The target is a STAS domain-containing protein from an unclassified Picosynechococcus, and the chain shown may be just one domain of it. The site combines a strand near the N-terminus, the loops flanking it and a helical stretch near the C-terminus.

Target sequence: MDINQQAVILRPNYTLVAPNLDGFWRSLHRAINDELSQEILVDLQQVEFIDSAAAVVLSQGTKLAEAHGKRLGCCGINSQVRMVLELTQMEQFVRIFENEAEFFTQTSQLFAA

The binder is a nanobody, which starts as: QVQLVESGGGLVQAGGSLRLSCAASGRTSSIYISGWFRQAPGKEREFVAAIVSSDGSTYYADSVKGRFTISRDNAKNTVYLQMNSLKPEDTAVYYCAAFTLEPLSEGVVRLNHYWGQGTQVTVSS

Structure prediction before any mutation:
């Protein structure tokens, strides 16, 4: 049994806006530095709204993950969140998935090789 | 923490059917997603099918849609892969997988992978 391929999922259950981004950033940074995980997923399923500062934080997290040889993905976005991610060009840098299950079925194929 | 035991592989003629089983034991309540992957000689391991424990949602690789069906018997902690209309290109070692969740902190979880030993499926022309 081989369990050396792992992922970390962040599931914020609040609106991602400037006043609460420090806590989110700390969690994201910790996940990126987790030695056992090669994939980070931000599940926005419970997030009804983000602002442009939150999109910048996600872009910064994507760049940091790439610097660590890791991938960052997002899933569960609604139309408002999608619009902000598109306006900030976040879709150009982060894989967007429909849900957590889609992320893991595709990611596991990559790690299985 | 989770052990997976596969069964049901074998030799079958093209057009035939086969049913794989994967019995899970250990901390099975932590299983979030169960699935099947396969690896043919000289190829990378590829996704076949998955089922989500909480709502029963299913996902399939395009190459098997309409021919393969994943299902789960919660009482037996067993996941099945019904393979119909088998083709020679389905020949591979089939691996059962379980993905478990480990809480790290509020709103942060780690996903761990567990794999079975694999079972050979050979489809002759």
């Amino acid at each position: 049994m081989d369990i050396n391929q792992q992922a970390v999922i962040l599931r914020p259950n609040y609106t991602l806006v400037a006043p609460n981004l420090d806590g989110f950033w700390r969690s994201l940074h910790r996940a990126i530095n987790d030695e056992l995980s090669q994939e980070i997923l931000v599940d926005l399923q419970q997030v009804e709204f983000i602002d442009s500062a939150a999109a910048v934080v996600l872009s910064q997290g994507t760049k940091l993950a790439e610097a660590h040889g890791k991938r960052l993905g997002c899933c569960g976005i609604n139309s408002q969140v999608r619009m902000v991610l598109e306006l900030t060009q976040m879709e150009q840098f982060v894989r967007i998935f429909e849900n957590e299950a889609e992320f893991f079925t595709q990611t596991s194929q990559l790690f299985a090789a | 923490q989770v052990q997976l035991v596969e069964s049901g592989g074998g030799l079958v003629q093209a057009g035939g059917s086969l049913r794989l089983s994967c019995a899970a034991s250990g901390r099975t309540s932590s299983i979030y997603i169960s699935g099947w992957f396969r690896q043919a000689p000289g190829k990378e391991r590829e996704f076949v099918a998955a089922i989500v424990s909480s709502d029963g949602s299913t996902y399939y690789a395009d190459s098997v849609k309409g021919r393969f069906t994943i299902s789960r018997d919660n009482a037996k902690n067993t996941v099945y892969l019904q393979m119909n209309s088998l083709k020679p290109e389905d020949t591979a070692v089939y691996y059962c997988a379980a993905f478990t969740l480990e809480p790290l902190s509020e709103g942060v979880v780690r996903l761990n992978h567990y794999w079975g030993q694999g079972t050979q499926v050979t489809v002759s022309s």

Nothing here has been assayed: all structures and effects on binding are a model's predictions. Residues are numbered sequentially along each chain, not by an antibody scheme.

At the start, the binder's CDR3 loop runs alongside the target strand, with Gly107, Val109 and Leu111 forming backbone hydrogen bonds to target Arg11, Ile9 and Ala7. CDR1, CDR2 and parts of the framework meet the helical region. Each mutant is made from the running best and compared with it.

What happens when CDR3 takes the substitution His113 to Phe? Predicted affinity rises, and this mutant becomes the running best. The histidine touches only target Gln5, hydrogen-bonding to its backbone. Phenylalanine bonds to Gln5 through its own backbone and also reaches target Gln6, Ala7, Phe104 and Phe111. A nonpolar ring seems well suited to bridging the strand and the helical aromatics.

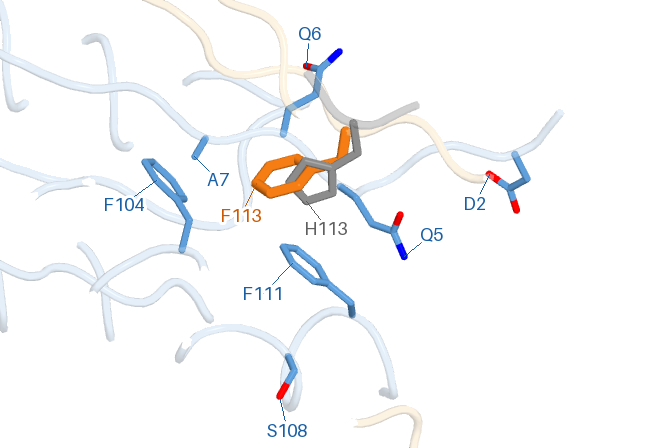
His113 to Phe, with the old side chain in gray, the new one in orange and target residues, including Gln5, Phe104 and Phe111, in blue. These views use one predicted model apiece and draw its polar contacts as dashes; the text follows the consensus of the predictions, so the two can differ.

How do two CDR3 substitutions, Phe99 to Asn and Gly107 to Thr, fare together? The modelled interface improves, and both are carried forward. Thr107 keeps the backbone bond to target Arg11 and adds packing against Arg11 and Pro12. Binder Asn99 gives up the ring's contacts with target Phe104 and Phe111 and finds no lasting replacement. This mutant alone cannot divide the credit.

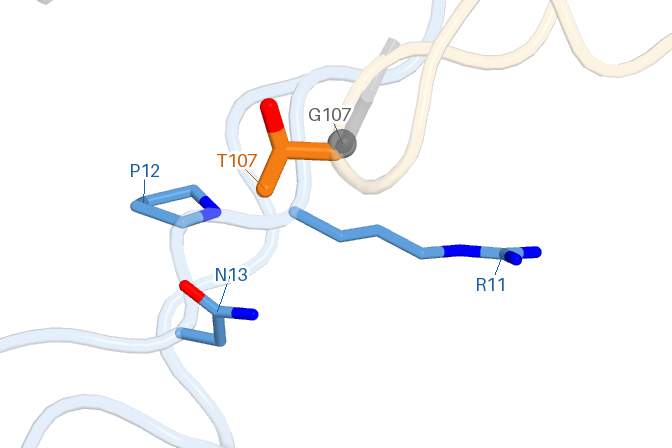
Gly107 to Thr beside target Arg11, Pro12 and Asn13.

What if CDR3 becomes more polar, through Val108 to Glu and Val109 to Thr? Computed binding goes down, so both valines stay. Val108 only grazes the target strand, whereas glutamate lies against target Val8 and Leu10 and forms a salt bridge with Arg30. Thr109 adds a hydrogen bond to target Arg11. Polar groups must shed water to pair up, and these new bonds may not repay that cost.

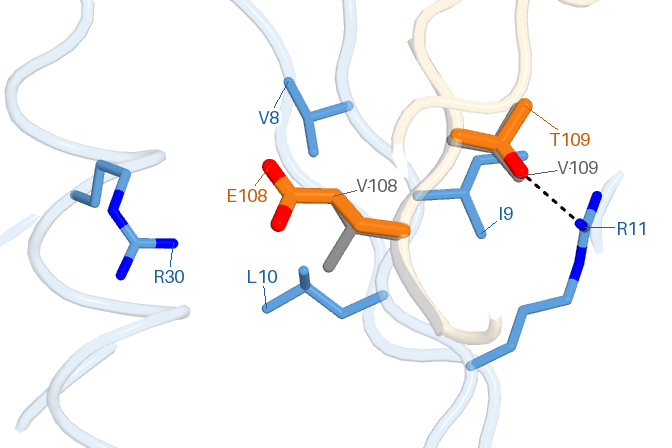
Val108 to Glu and Val109 to Thr, with target Val8, Ile9, Leu10, Arg11 and Arg30.

Does Val109 to Ile, one carbon larger, make a difference? The mutant is predicted to bind worse and is dropped. Isoleucine retains the backbone bond to target Ile9 and adds packing against target Ile9 and Arg11. These contacts do not explain the loss.

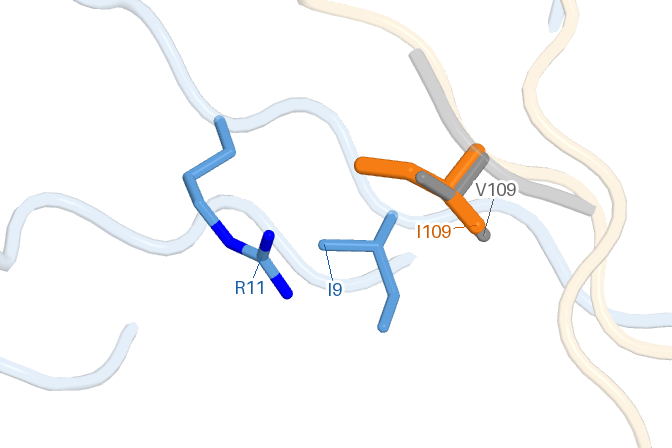
Val109 to Ile next to target Ile9 and Arg11.

What comes of Phe113 to Ile? Predicted affinity is about level, and phenylalanine stays. Isoleucine holds on to target Gln5 and Phe104 but loses Gln6, Ala7, Leu110 and Phe111. Binder Phe37 and Asn99 now touch target Phe104, which may compensate. Nonpolar bulk appears to matter more here than aromaticity.

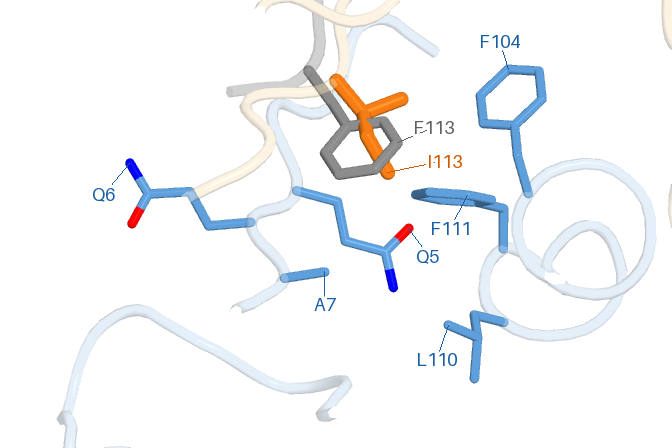
Phe113 to Ile among target Gln5, Gln6, Ala7, Phe104, Leu110 and Phe111.

Over in CDR1, what does Tyr32 to Gly do? The modelled interface deteriorates, and tyrosine is kept. Its hydrogen bond to target Glu100 disappears with the side chain, the binder shifts on the target, and binder Tyr59 leaves target Thr105. Tyr32 probably helps position the nanobody on the helix.

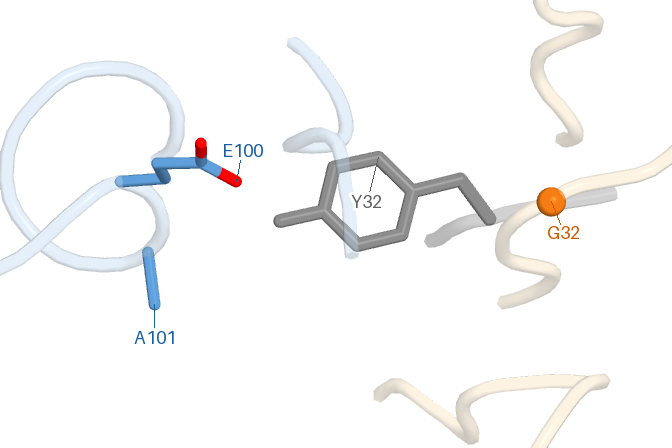
Tyr32 to Gly opposite target Glu100 and Ala101.

Back in CDR3, how does Asn112 to Val compare? It is superior by the score and becomes the running best. A hydrogen bond to target Gln6 gives way to packing against Asn4 and Gln6. Elsewhere, binder Phe37 gains target Leu110, and binder Val109 settles against target Ile9 and Arg11. Valine favors an extended backbone, which may steady the pairing with the target strand.

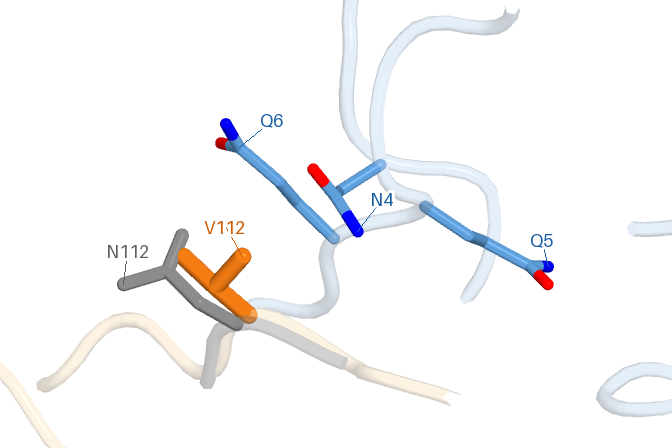
Asn112 to Val alongside target Asn4, Gln5 and Gln6.

What follows from combining Tyr32 to Asn with Tyr114 to Leu in CDR3? Predicted affinity falls sharply, and neither is kept. The shorter Asn32 loses the bond to target Glu100, and Leu114 merely brushes target Asn4, where tyrosine rests. The binder shifts, losing contacts with target Asn99, Ala101 and Thr105. This echoes the Gly32 mutant, though either substitution could contribute.

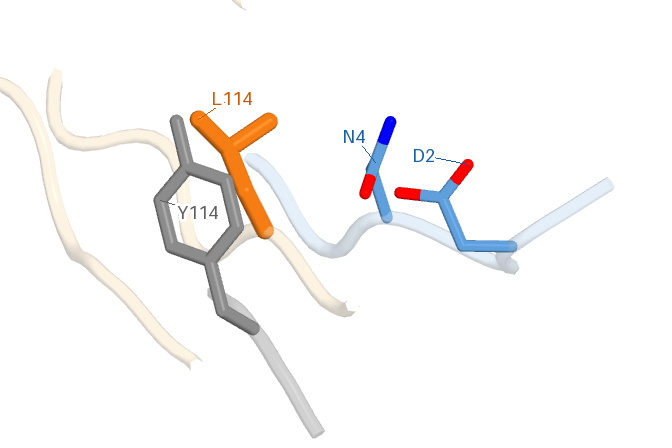
Tyr114 to Leu near target Asp2 and Asn4.

Does Val112 to Ile change the picture? Computed binding is essentially unchanged, so valine remains. Valine touches target Asn4 and Gln6, while isoleucine touches only Gln6. Both are nonpolar and branch next to the backbone, which may be what counts at this position.

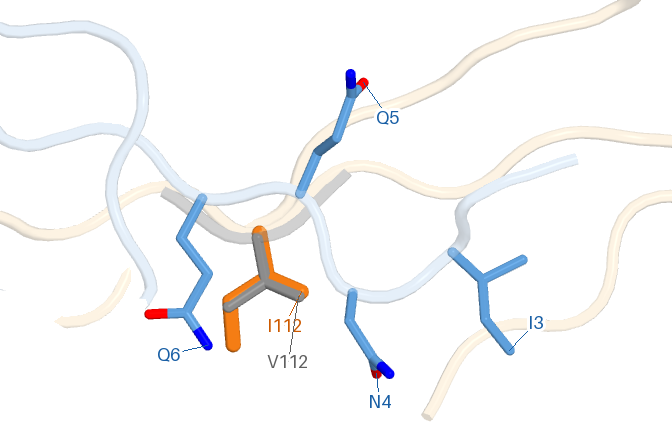
Val112 to Ile with target Ile3, Asn4, Gln5 and Gln6.

What about Leu101 to Lys with Tyr114 to Trp, both in CDR3? The pair is inferior by the score and is set aside. Leucine makes only glancing contact with target Arg11, and lysine brings a positive charge near that positive side chain. Tryptophan rests against target Asn4 as tyrosine does. Repulsion is a plausible cause, but the two effects are not separated.

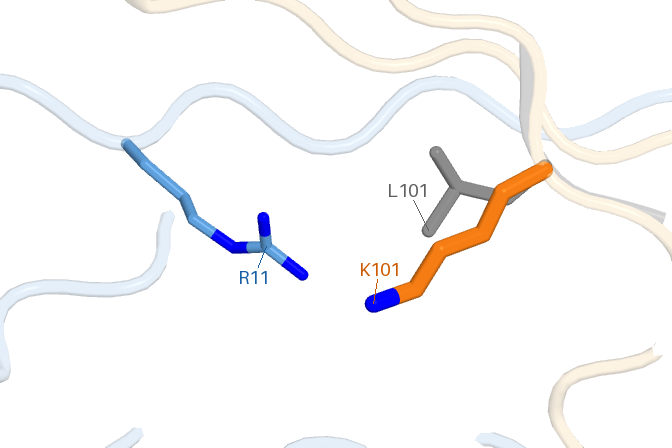
Leu101 to Lys near target Arg11.

How does the design respond to Tyr59 to Phe in CDR2, together with Val109 to Ile? It is predicted to bind far worse, and the running best stands. Phe59 still touches target Ala101 but lacks the hydroxyl that bonds to target Asn99. Ile109 has the same partners as valine. Since Ile109 is unfavorable alone in an earlier mutant, the missing hydroxyl may be only part of the cost.

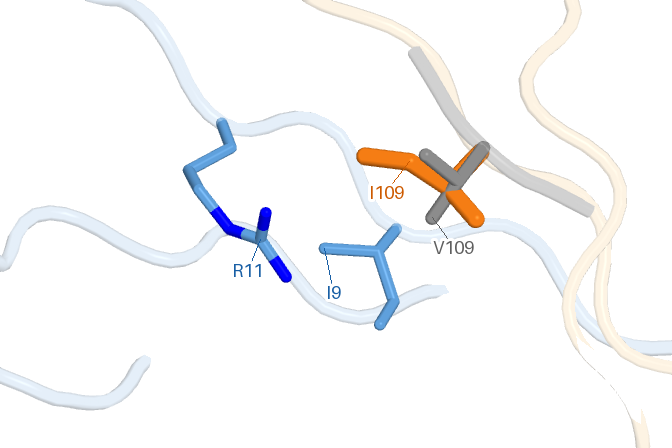
Val109 to Ile facing target Ile9 and Arg11.

And if those positions take Tyr59 to Asn and Val109 to Leu? Computed binding goes down steeply, and both are discarded. Asn59 holds neither target Asn99 nor Ala101, presumably because it is too short. Leu109 preserves the backbone bond and the packing against target Ile9 and Arg11. The lost contacts point toward position 59, without clearing the leucine.

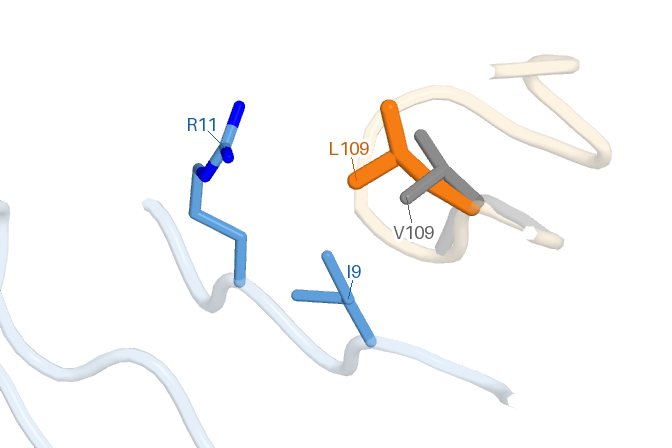
Val109 to Leu beside target Ile9 and Arg11.

What does binder Asn99 to Phe, a return to the starting residue, bring? The modelled interface deteriorates greatly, so asparagine stays. Asparagine has no stable target partner, while the ring regains target Phe104 and Phe111. However, binder Phe37 loses target Leu110, and binder Phe113 and Tyr114 lose their backbone bond and packing, respectively, with target Asn4. The ring may crowd a patch that Phe113 already occupies. Tested alone here, position 99 matters even though its favored residue contributes no direct contact.

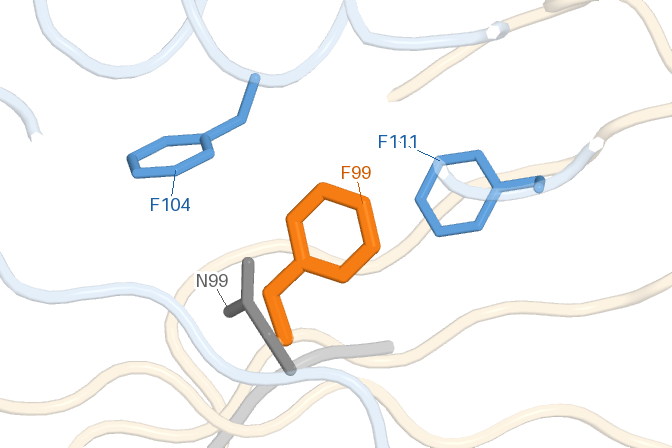
Binder Asn99 to Phe with target Phe104 and Phe111.

How does Val109 to Thr do on its own? Predicted affinity falls, and valine is retained. Threonine keeps the backbone bond to target Ile9 but trades packing against Ile9 and Arg11 for a hydrogen bond to Arg11. The two side chains are nearly the same shape, which suggests that this spot prefers a methyl group to a hydroxyl.

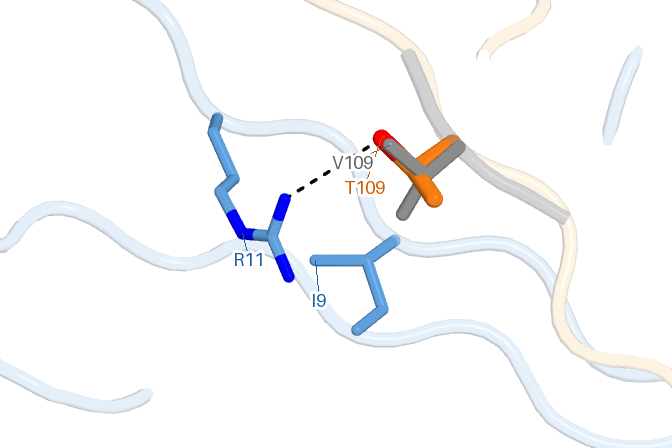
Val109 to Thr next to target Ile9 and Arg11.

Does Leu101 to Val matter? The mutant is about equal by the score, and leucine stays. A faint contact with target Arg11 vanishes, and it seems to be worth little.

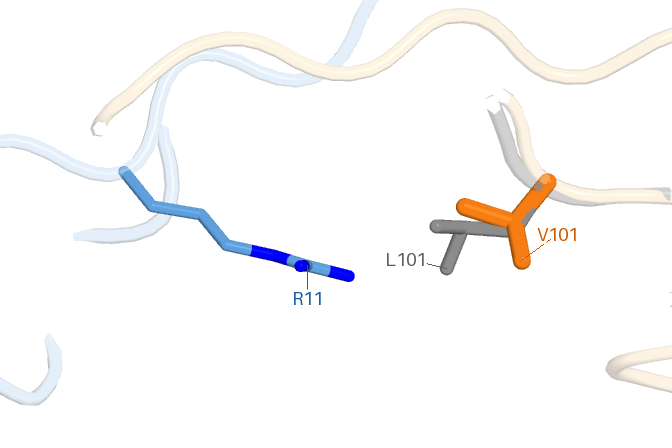
Leu101 to Val beside target Arg11.

What results from pairing Tyr32 to His with Val109 to Thr? The mutant is far inferior by the score and is not kept. Histidine maintains a hydrogen bond to target Glu100 and also packs against it. Thr109 keeps only its backbone bond to target Ile9, and binder Phe37 and Trp115 lose target Leu110. The drop exceeds that of Thr109 alone, hinting that histidine is no full replacement for tyrosine, though its contacts do not show why.

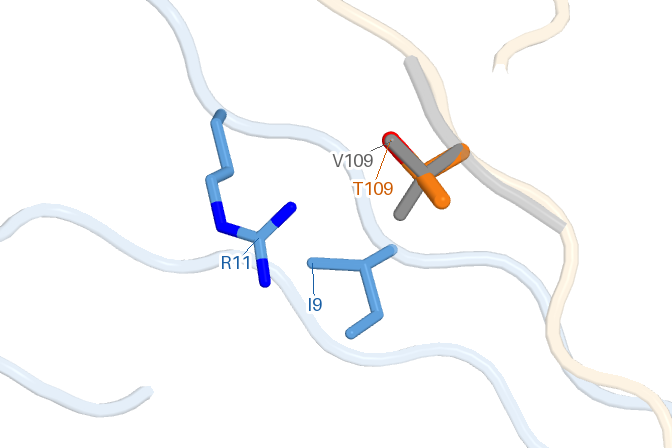
Val109 to Thr with target Ile9 and Arg11.

What does a negative charge do, introduced as Leu101 to Asp? Computed binding goes down, and leucine remains. Where leucine skims target Arg11, aspartate sits close to the likewise negative target Glu100. The hydrogen bonds from binder Tyr32 to target Glu100 and from binder Tyr59 to target Asn99 are both lost. With target charges of both signs nearby, position 101 may meet repulsion whichever charge it carries.

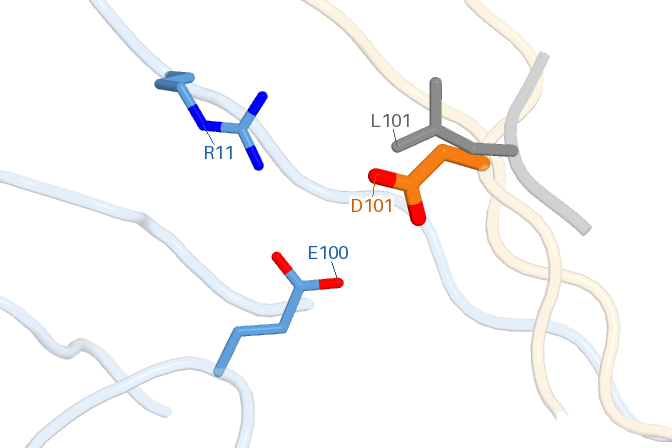
Leu101 to Asp with target Arg11 and Glu100.

The overall best design carries Phe99 to Asn, Gly107 to Thr, Asn112 to Val and His113 to Phe. It is predicted to bind far better than the start, and its interface is modelled with confidence.

Its sequence is: QVQLVESGGGLVQAGGSLRLSCAASGRTSSIYISGWFRQAPGKEREFVAAIVSSDGSTYYADSVKGRFTISRDNAKNTVYLQMNSLKPEDTAVYYCAANTLEPLSETVVRLVFYWGQGTQVTVSS

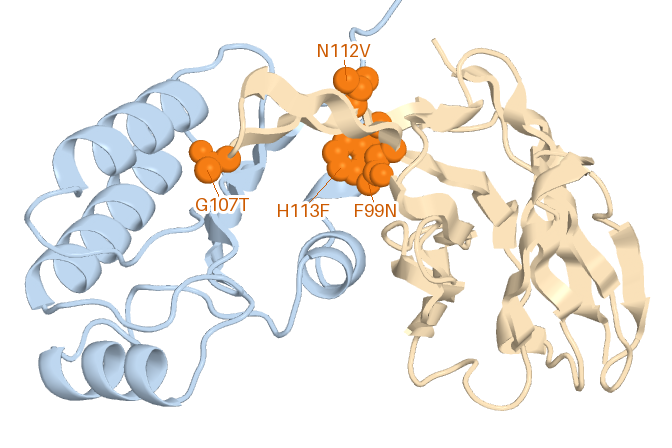
The whole final complex, with the target in pale blue, the binder in pale orange and the side chains that differ from the start as orange spheres.

The predictions favor a binder whose CDR3 pairs with the target strand, using the backbone at positions 107, 109, 111 and 113 to bond with target Arg11, Ile9, Ala7 and Gln5. Along that stretch of the binder they favor valine at 109, a branched nonpolar residue at 112, and phenylalanine or isoleucine at 113 to reach target Phe104. Threonine fits at 107, although it is never tested alone.

On the helical side, the predictions favor keeping binder Tyr32 and probably Tyr59, which hydrogen-bond to target Glu100 and Asn99, while framework Phe37 and Trp115 cover target Leu110 and Phe111. They disfavor phenylalanine at binder position 99, a larger or polar residue at 109, and aspartate or possibly any charge at 101. An added contact seems worthwhile only when the rest of the interface can accommodate it.